Substitutions in a minibinder against a DUF2383 domain-containing protein

The starting design is a helical minibinder of 87 residues, modelled against a DUF2383 domain-containing protein from Pseudomonadota.

Target sequence: MFNYATNSVIAGRDPALVATRTFFDEHATAMLNAAALLGGPTAHRRCLRLLSGVSESSSLTRALRHELVWLHRLVCLDLVGDPETEETARFAMIDLLDPRVEEICIEADSLYDLLVTISDLDPGCDVILRELFDLSAA

Starting binder sequence: MDEAIREARELIDEFEKTGSFAVSFNLMAIFRKNRRLLRGNKKVEKLMRLYREYRDNPEKREELREELTKTMREVLDILIEKAAASR

The predicted pose of the binder on its target:
């Protein structure tokens, strides 16, 4: 077939995955730093697994979308009140007047824009839609 | 709803005083929670454009702060009106 990269086209047929990869091309380092600051080594490793999954997967699976939602809640500081998480202990050490809080908010807001993009590209994804609307309850 | 409106007003006042992006980020969380009441509004579209410009251009923040604050108050007024009408 003429100039057909059908397998590459199949990977490219997931525009949500492409958008997510493009986002992390620019934001991966900032997100890893935020995750380490807010949730320590455990959150840092989880963020690394998310980045690897996005890079290696053929689609933006439901599991990867769930991990994007987790990352969004972490950087929005939504996980701070959970007494079972390392995030609560590490956040207690963060001065809310720290200039890094502003940088984290910028990254959180940029990730929100990605979630909106994903939801527009795949309106049947209830995990992302719930995060976008449930954000108002936090 | 009344608590959200009160909190939003306080955040706008704080943003006017400080210019803090983190304050504006918290305000946007309130507006996004209520996006169904605000969908399609031209003032809301203007707010989002100014907010993103403020986020992305730290060197322009001083010049943008007055117009962004004014637009925040206008969108809050729209939210108050829409919330009252939806009761």
């Amino acid at each position: 077939m003429f100039n057909y990269a059908t397998n590459s086209v199949i990977a490219g047929r997931d525009p949500a995955l492409v958008a997510t990869r493009t986002f992390f091309d620019e934001h991966a380092t900032a997100m890893l730093n935020a995750a380490a600051l807010l949730g320590g080594p455990t959150a840092h490793r989880r963020c690394l697994r998310l980045l690897s999954g996005v890079s290696e997967s053929s689609s933006l699976t439901r599991a990867l979308r769930h991990e994007l939602v987790w990352l969004h809640r972490l950087v929005c500081l939504d996980l701070v009140g959970d007494p079972e998480t390392e995030e609560t202990a590490r956040f207690a050490m963060i001065d809310l007047l720290d200039p890094r809080v502003e940088e984290i908010c910028i990254e959180a807001d940029s990730l929100y824009d990605l979630l909106v993009t994903i939801s527009d590209l795949d309106p049947g994804c209830d995990v992302i839609l719930r995060e976008l609307f449930d954000l108002s309850a936090a | 709803m009344d608590e959200a409106i009160r909190e939003a007003r306080e955040l706008i006042d704080e943003f006017e005083k400080t210019g803090s992006f983190a304050v504006s980020f918290n305000l946007m969380a309130i507006f996004r929670k209520n996006r169904r009441l605000l969908r399609g509004n031209k003032k809301v579209e203007k707010l989002m454009r100014l907010y993103r410009e403020y986020r992305d251009n730290p060197e322009k923040r001083e010049e943008l702060r007055e117009e962004l604050t004014k637009t925040m108050r206008e969108v809050l007024d729209i939210l108050i009106e829409k919330a009252a009408a939806s009761r």

The binder lays its second helix along an acidic target helix. Binder Phe21 rests against target Glu102, Cys105, Ile106 and Asp109, binder Ala22 against target Cys105, and binder Phe25 against target Cys105, Ala108 and Asp109. Arginines surround this patch: binder Arg32 forms a salt bridge with target Asp109, Arg52 with target Asp113, Arg55 with both, and Arg61 with target Glu102. Binder Tyr51 also hydrogen-bonds to target Asp109, and binder Arg35 reaches target Phe133.

However plausible, the structures and binding effects described here are all computed, not measured. Each candidate is built on the baseline, meaning the best design so far, and compared with it.

1. In silico, F25H+R35K should lower affinity for the target. Binder Phe25 covers target Cys105, Ala108 and Asp109, and binder Arg35 lies against target Phe133. Histidine is more polar than phenylalanine and lysine lacks arginine's flat end, but the candidate cannot be placed reliably, so neither change can be blamed. The starting design remains the baseline.

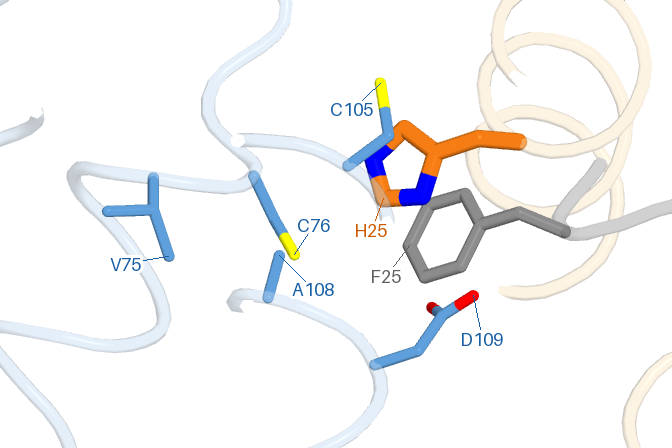
F25H is shown near target Cys105, Ala108 and Asp109, with the old side chain gray, the new one orange and target residues blue. Each close-up shows one of several predicted models, with close polar atoms joined by dashes; the text goes by what most predictions agree on, which may be fewer bonds.

2. With F21N+R32V+K33T, binding is expected to fall far below the baseline. The binder gives up the ring of Phe21 and the charge that pairs Arg32 with target Asp109, whereas its Lys33 has no lasting contact to lose. No dependable binding arrangement emerges, and either of the first two losses could be why.

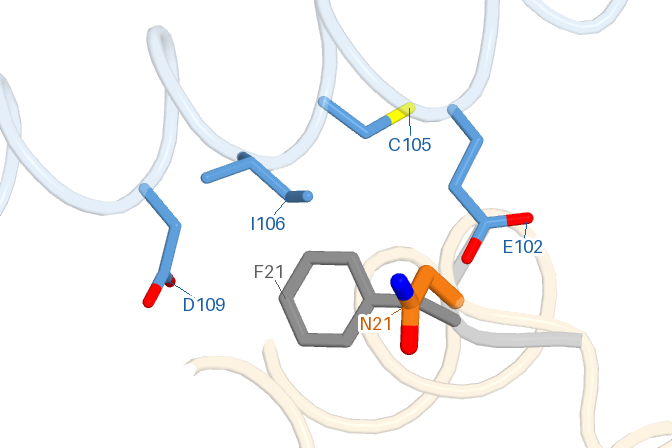
F21N is overlaid on the earlier pose beside target Glu102, Cys105, Ile106 and Asp109.

3. Here is what S20N+R39A does to this binder: it raises predicted affinity. Neither loop position holds a steady target contact beforehand. Binder Asn20 now grazes target Leu96, Leu97 and Glu102, while binder Ala39 stays unengaged. Hydrogen bonds appear from the binder's Phe21 backbone to target Glu102 and from binder Arg35 to target Ser136, so the benefit may be indirect. Both substitutions carry forward.

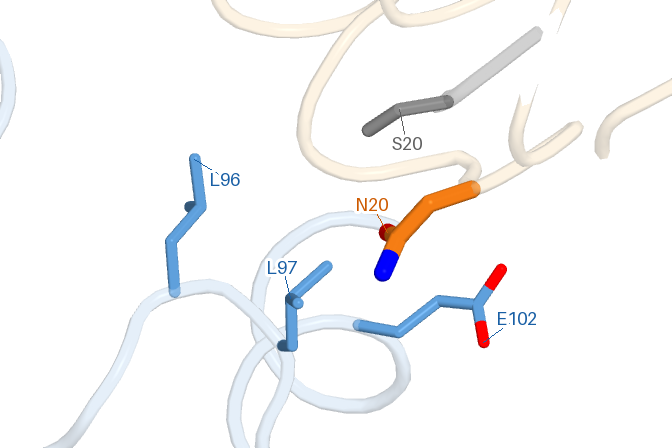
S20N is shown with target Leu96, Leu97 and Glu102.

4. Should the binder carry F25A+R55Q, its predicted affinity will fall sharply. Alanine removes the ring over target Cys105 and Ala108, and neutral glutamine cannot keep the salt bridges from binder Arg55 to target Asp109 and Asp113. Lost packing and lost charge may both matter, though the new binding position is uncertain.

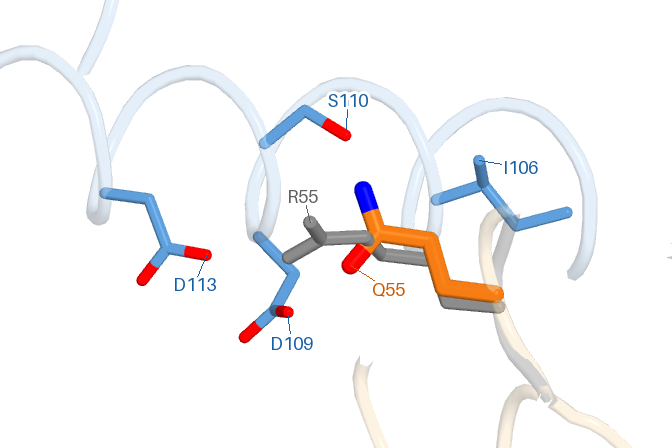
R55Q is superimposed on the earlier pose near target Ile106, Asp109 and Asp113.

5. By calculation, F25D+R52K+R61L should greatly lower affinity. Binder Asp25 would bring a negative charge close to target Asp109, and binder Leu61 cannot form a salt bridge with target Glu102. Binder Lys52 at least keeps the charge that faces target Asp113. Poorer charge matching is a reasonable inference, but there is no trustworthy complex to confirm it.

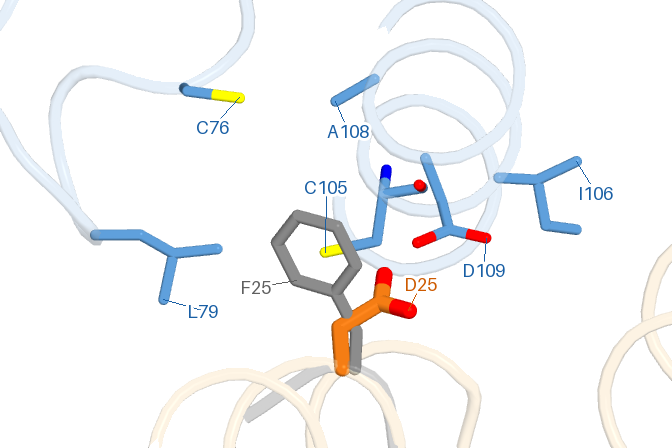
F25D is laid onto the earlier pose among target Cys105, Ala108 and Asp109.

6. Once F21T+R32I+R61W is introduced, binding is expected to drop steeply from the baseline. Threonine is much smaller than binder Phe21, and the other substitutions remove the charges paired with target Asp109 and Glu102. The model finds no convincing placement, and the three effects cannot be separated.

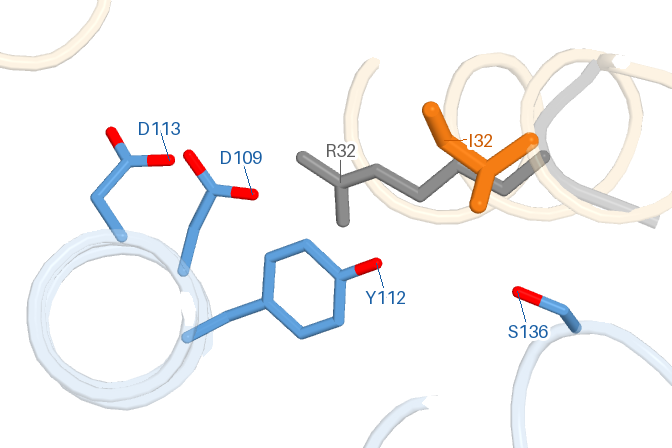
R32I is overlaid on the earlier pose near target Asp109 and Tyr112.

7. The predicted effect of A22S+R32S is a large loss of affinity. Serine puts a hydroxyl where binder Ala22 touches target Cys105. At binder position 32 it has neither the charge to pair with target Asp109 nor the length to lie along target Tyr112. The binding geometry is unresolved, but a third setback involving binder Arg32 suggests that this arginine matters.

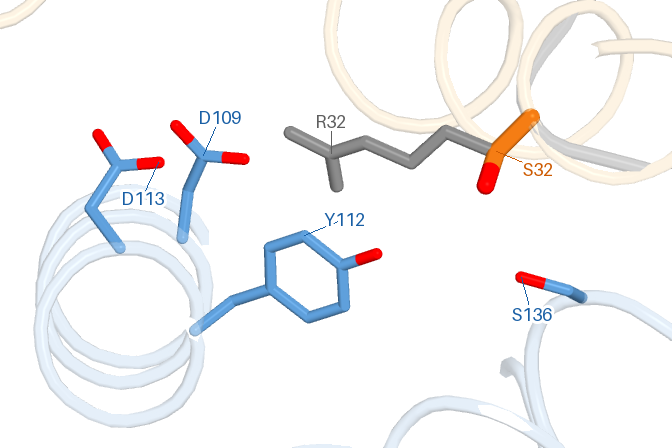
R32S is placed on the earlier pose beside target Asp109, Tyr112 and Asp113.

8. If the binder carries A22V+F25H+A29N, its affinity is predicted to rise. The binder shifts, and its larger Val22 touches target Val101 and Glu102 as well as Cys105. Binder His25 keeps target Cys105 but leaves Ala108 and Asp109. Binder Asn29, at a previously idle position, hydrogen-bonds to the backbone of target Cys76, and binder Lys33 gains a salt bridge with target Asp78. In exchange, binder Phe21 loses its backbone hydrogen bond and its contacts with target Cys105 and Asp109. Since F25H also appears in candidate 1, its value may depend on its neighbours. All three substitutions enter the baseline.

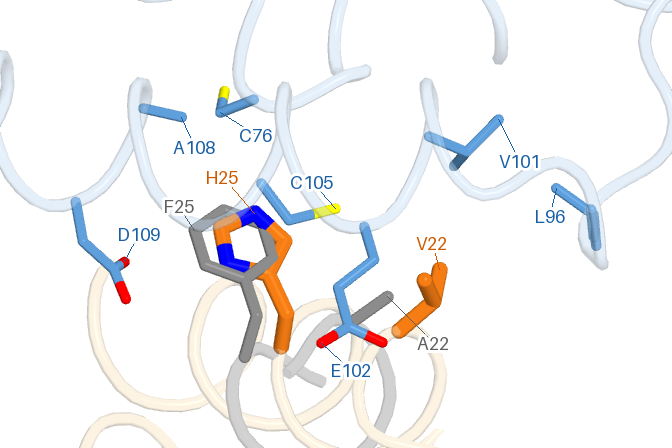
F25H and A22V are shown with target Cys76, Val101, Glu102 and Cys105.

9. In silico, H25D+R32K should weaken binding considerably. Aspartate replaces the binder ring on target Cys105 and again puts an acid near an acidic surface. Lysine keeps the charge of binder Arg32 but may not reproduce its fit with target Asp109 and Tyr112. With no reliable structure, both explanations remain tentative.

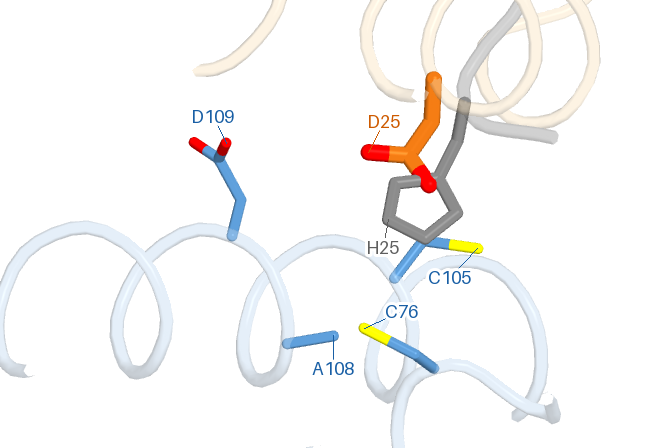
H25D is shown near target Cys76, Cys105 and Asp109.

10. With V22A+N29P+R35F in place, binding is expected to sink well below the baseline. Alanine trims the binder's contact with target Val101, Glu102 and Cys105. Proline cannot donate a hydrogen bond to target Cys76 and tends to disrupt helices. Phenylalanine cannot make the hydrogen bond that binder Arg35 now forms with target Tyr112. Any of these could contribute, and the candidate settles into no clear position.

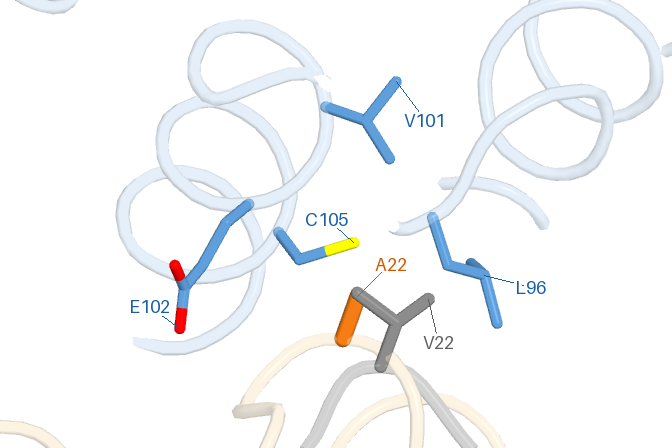
V22A is shown beside target Val101, Glu102 and Cys105.

11. Here is what H25F+R55W does in the model: it lowers affinity sharply. Phenylalanine returns to the binder position facing target Cys105, while bulky, neutral tryptophan replaces the arginine that touches target Ile106 and pairs with Asp109. Earlier baselines accommodate Phe25, which casts suspicion on R55W, but the binder has since shifted and this candidate's placement is uncertain.

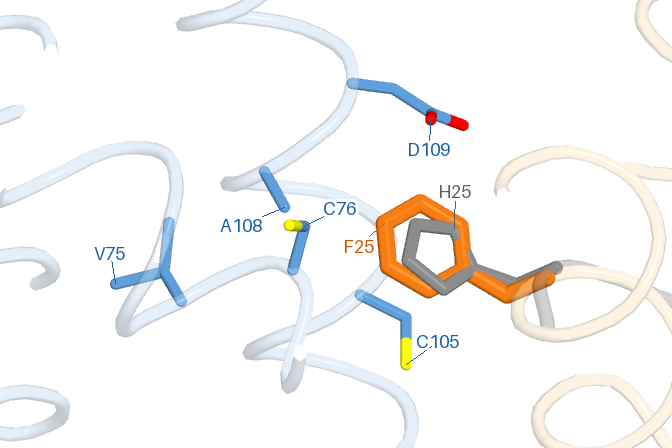
H25F is superimposed on the earlier pose near target Cys76, Cys105 and Ala108.

12. Should the binder carry R65K+V75A, its computed affinity will rise. Both positions lie in the binder's fourth helix, and neither touches the target consistently before or after. Binder Asn29 gains packing against target Cys76, but the contacts do not explain how these substitutions help. The pair joins the baseline.

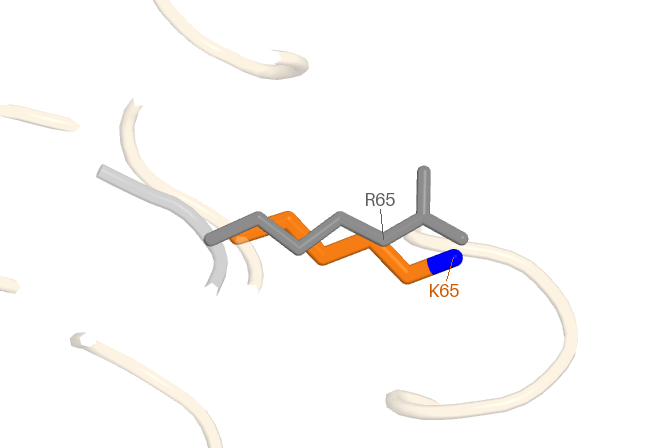
R65K is shown with no target residue close enough to draw.

13. By calculation, F21L+N26R should reduce affinity a great deal. Binder Phe21 touches target Glu102 and Ile106, whereas leucine reaches only Glu102. Binder position 26 trades a faint contact with target Cys76 and Leu77 for another with Leu96. Binder His25 gains a hydrogen bond to target Asp109 but leaves Cys76. The lost packing may outweigh the new bond.

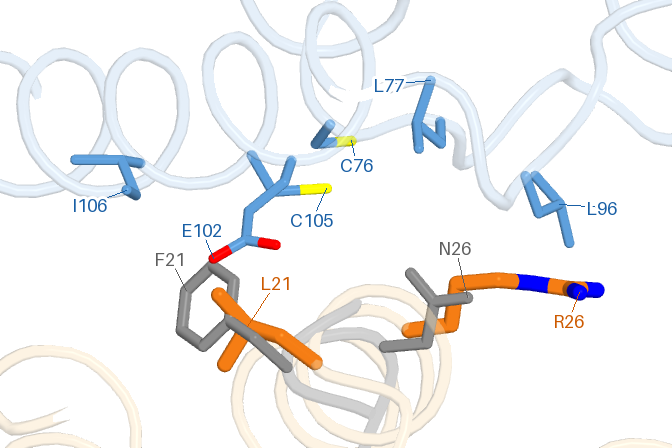
F21L and N26R are shown with target Cys76, Leu77, Leu96, Glu102 and Ile106.

14. Once N34H+R35K+R36F is introduced, binding is expected to stay about level with the baseline. Binder positions 35 and 36 still rest on target Phe133. Binder His34 gains contact with target Asp134, whose backbone now hydrogen-bonds to that of binder Lys33. However, Lys33 loses its salt bridge with target Asp78, and binder Asn29 loses its packing against target Cys76. Gains and losses seem to cancel, and the baseline is kept.

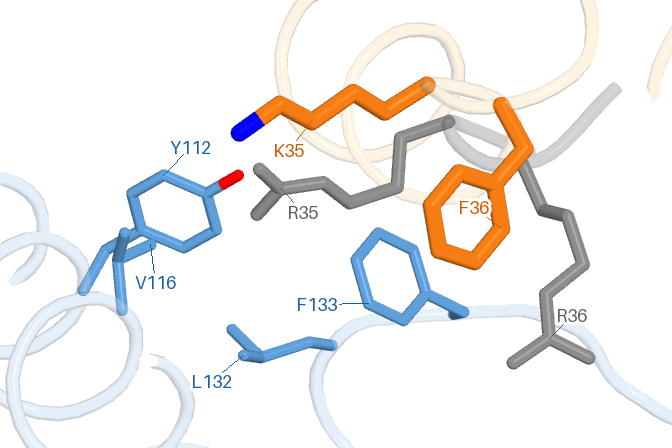
R35K and R36F are shown near target Tyr112, Val116, Leu132 and Phe133.

15. The modelled effect of V22Y+N29W is a steep fall in affinity. Binder Tyr22 extends to target Leu77, Phe91 and Leu96 but leaves Glu102. Binder Trp29 touches target His72, Cys76 and Tyr112 but lacks asparagine's hydrogen bond to the Cys76 backbone. Binder Phe21 moves from target Ile106 to Cys105, and binder His25 exchanges target Cys76 for a hydrogen bond to Asp109. The large rings reach more of the target, perhaps at the expense of the existing fit.

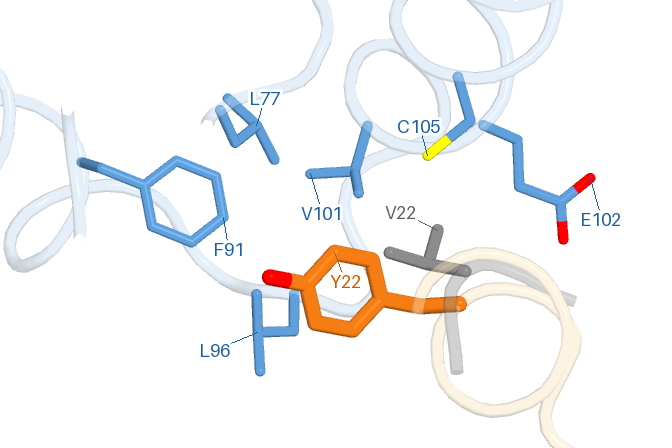
V22Y is shown among target Leu77, Phe91, Leu96, Val101 and Cys105.

16. If the binder carries N20I+R55H, its affinity is predicted to fall. Binder Ile20 rests against target Leu97, which asparagine only brushes. Binder His55 keeps target Ile106 but loses the salt bridge with Asp109, and binder Arg35 leaves target Phe133. Histidine is shorter than arginine and mostly neutral, so the missing charge pair is a plausible cause. The baseline stands.

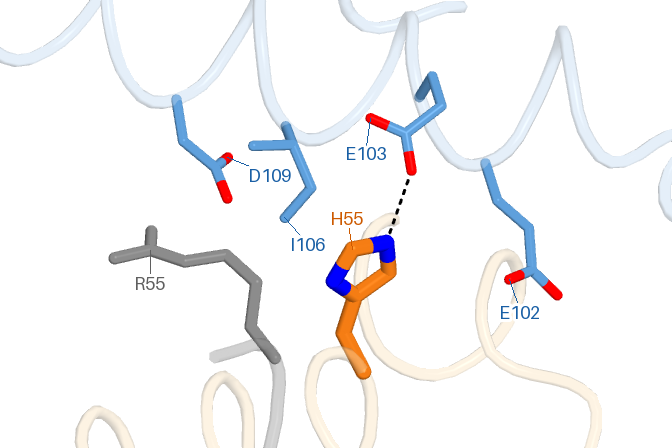
R55H is shown beside target Ile106 and Asp109.

The best design is candidate 12, which carries S20N+A22V+F25H+A29N+R39A+R65K+V75A. It is predicted to bind far better than the starting design, and its interface is modelled with confidence.

Final binder sequence: MDEAIREARELIDEFEKTGNFVVSHNLMNIFRKNRRLLAGNKKVEKLMRLYREYRDNPEKREELKEELTKTMREALDILIEKAAASR

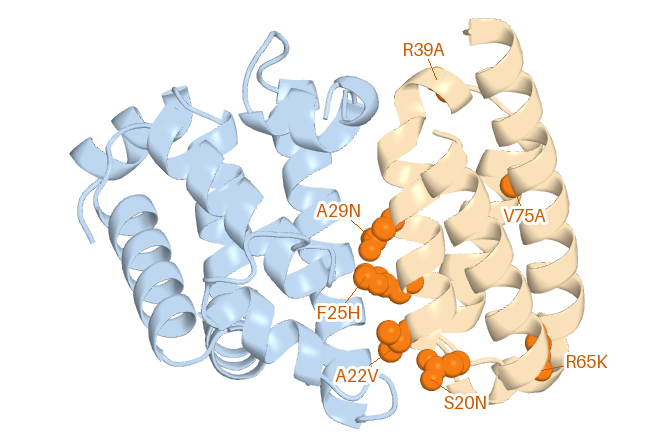
The final complex shows the target in pale blue and the binder in pale orange, with side chains that differ from the start as orange spheres.

Against this target, the predictions favor a binder helix with closely fitted side chains over target Val101, Glu102, Cys105 and Ile106. On the binder, that means an aromatic Phe21, a compact hydrophobic Val22 and, in their company, His25, with Asn29 hydrogen-bonding to the backbone of target Cys76.

They also favor positive charges around that patch: binder Arg32 and Arg55 at target Asp109, supported by the hydroxyl of binder Tyr51, then binder Arg61 at target Glu102 and binder Lys33 at target Asp78. Binder positions 34 to 36, near target Phe133, appear more tolerant.

Candidates fare worse in the predictions when they shrink binder Phe21, replace Arg32 or Arg55, put an acid at position 25 or proline at 29, or place large rings at both 22 and 29. Because every candidate combines substitutions, these preferences are inferred from patterns and are not isolated effects.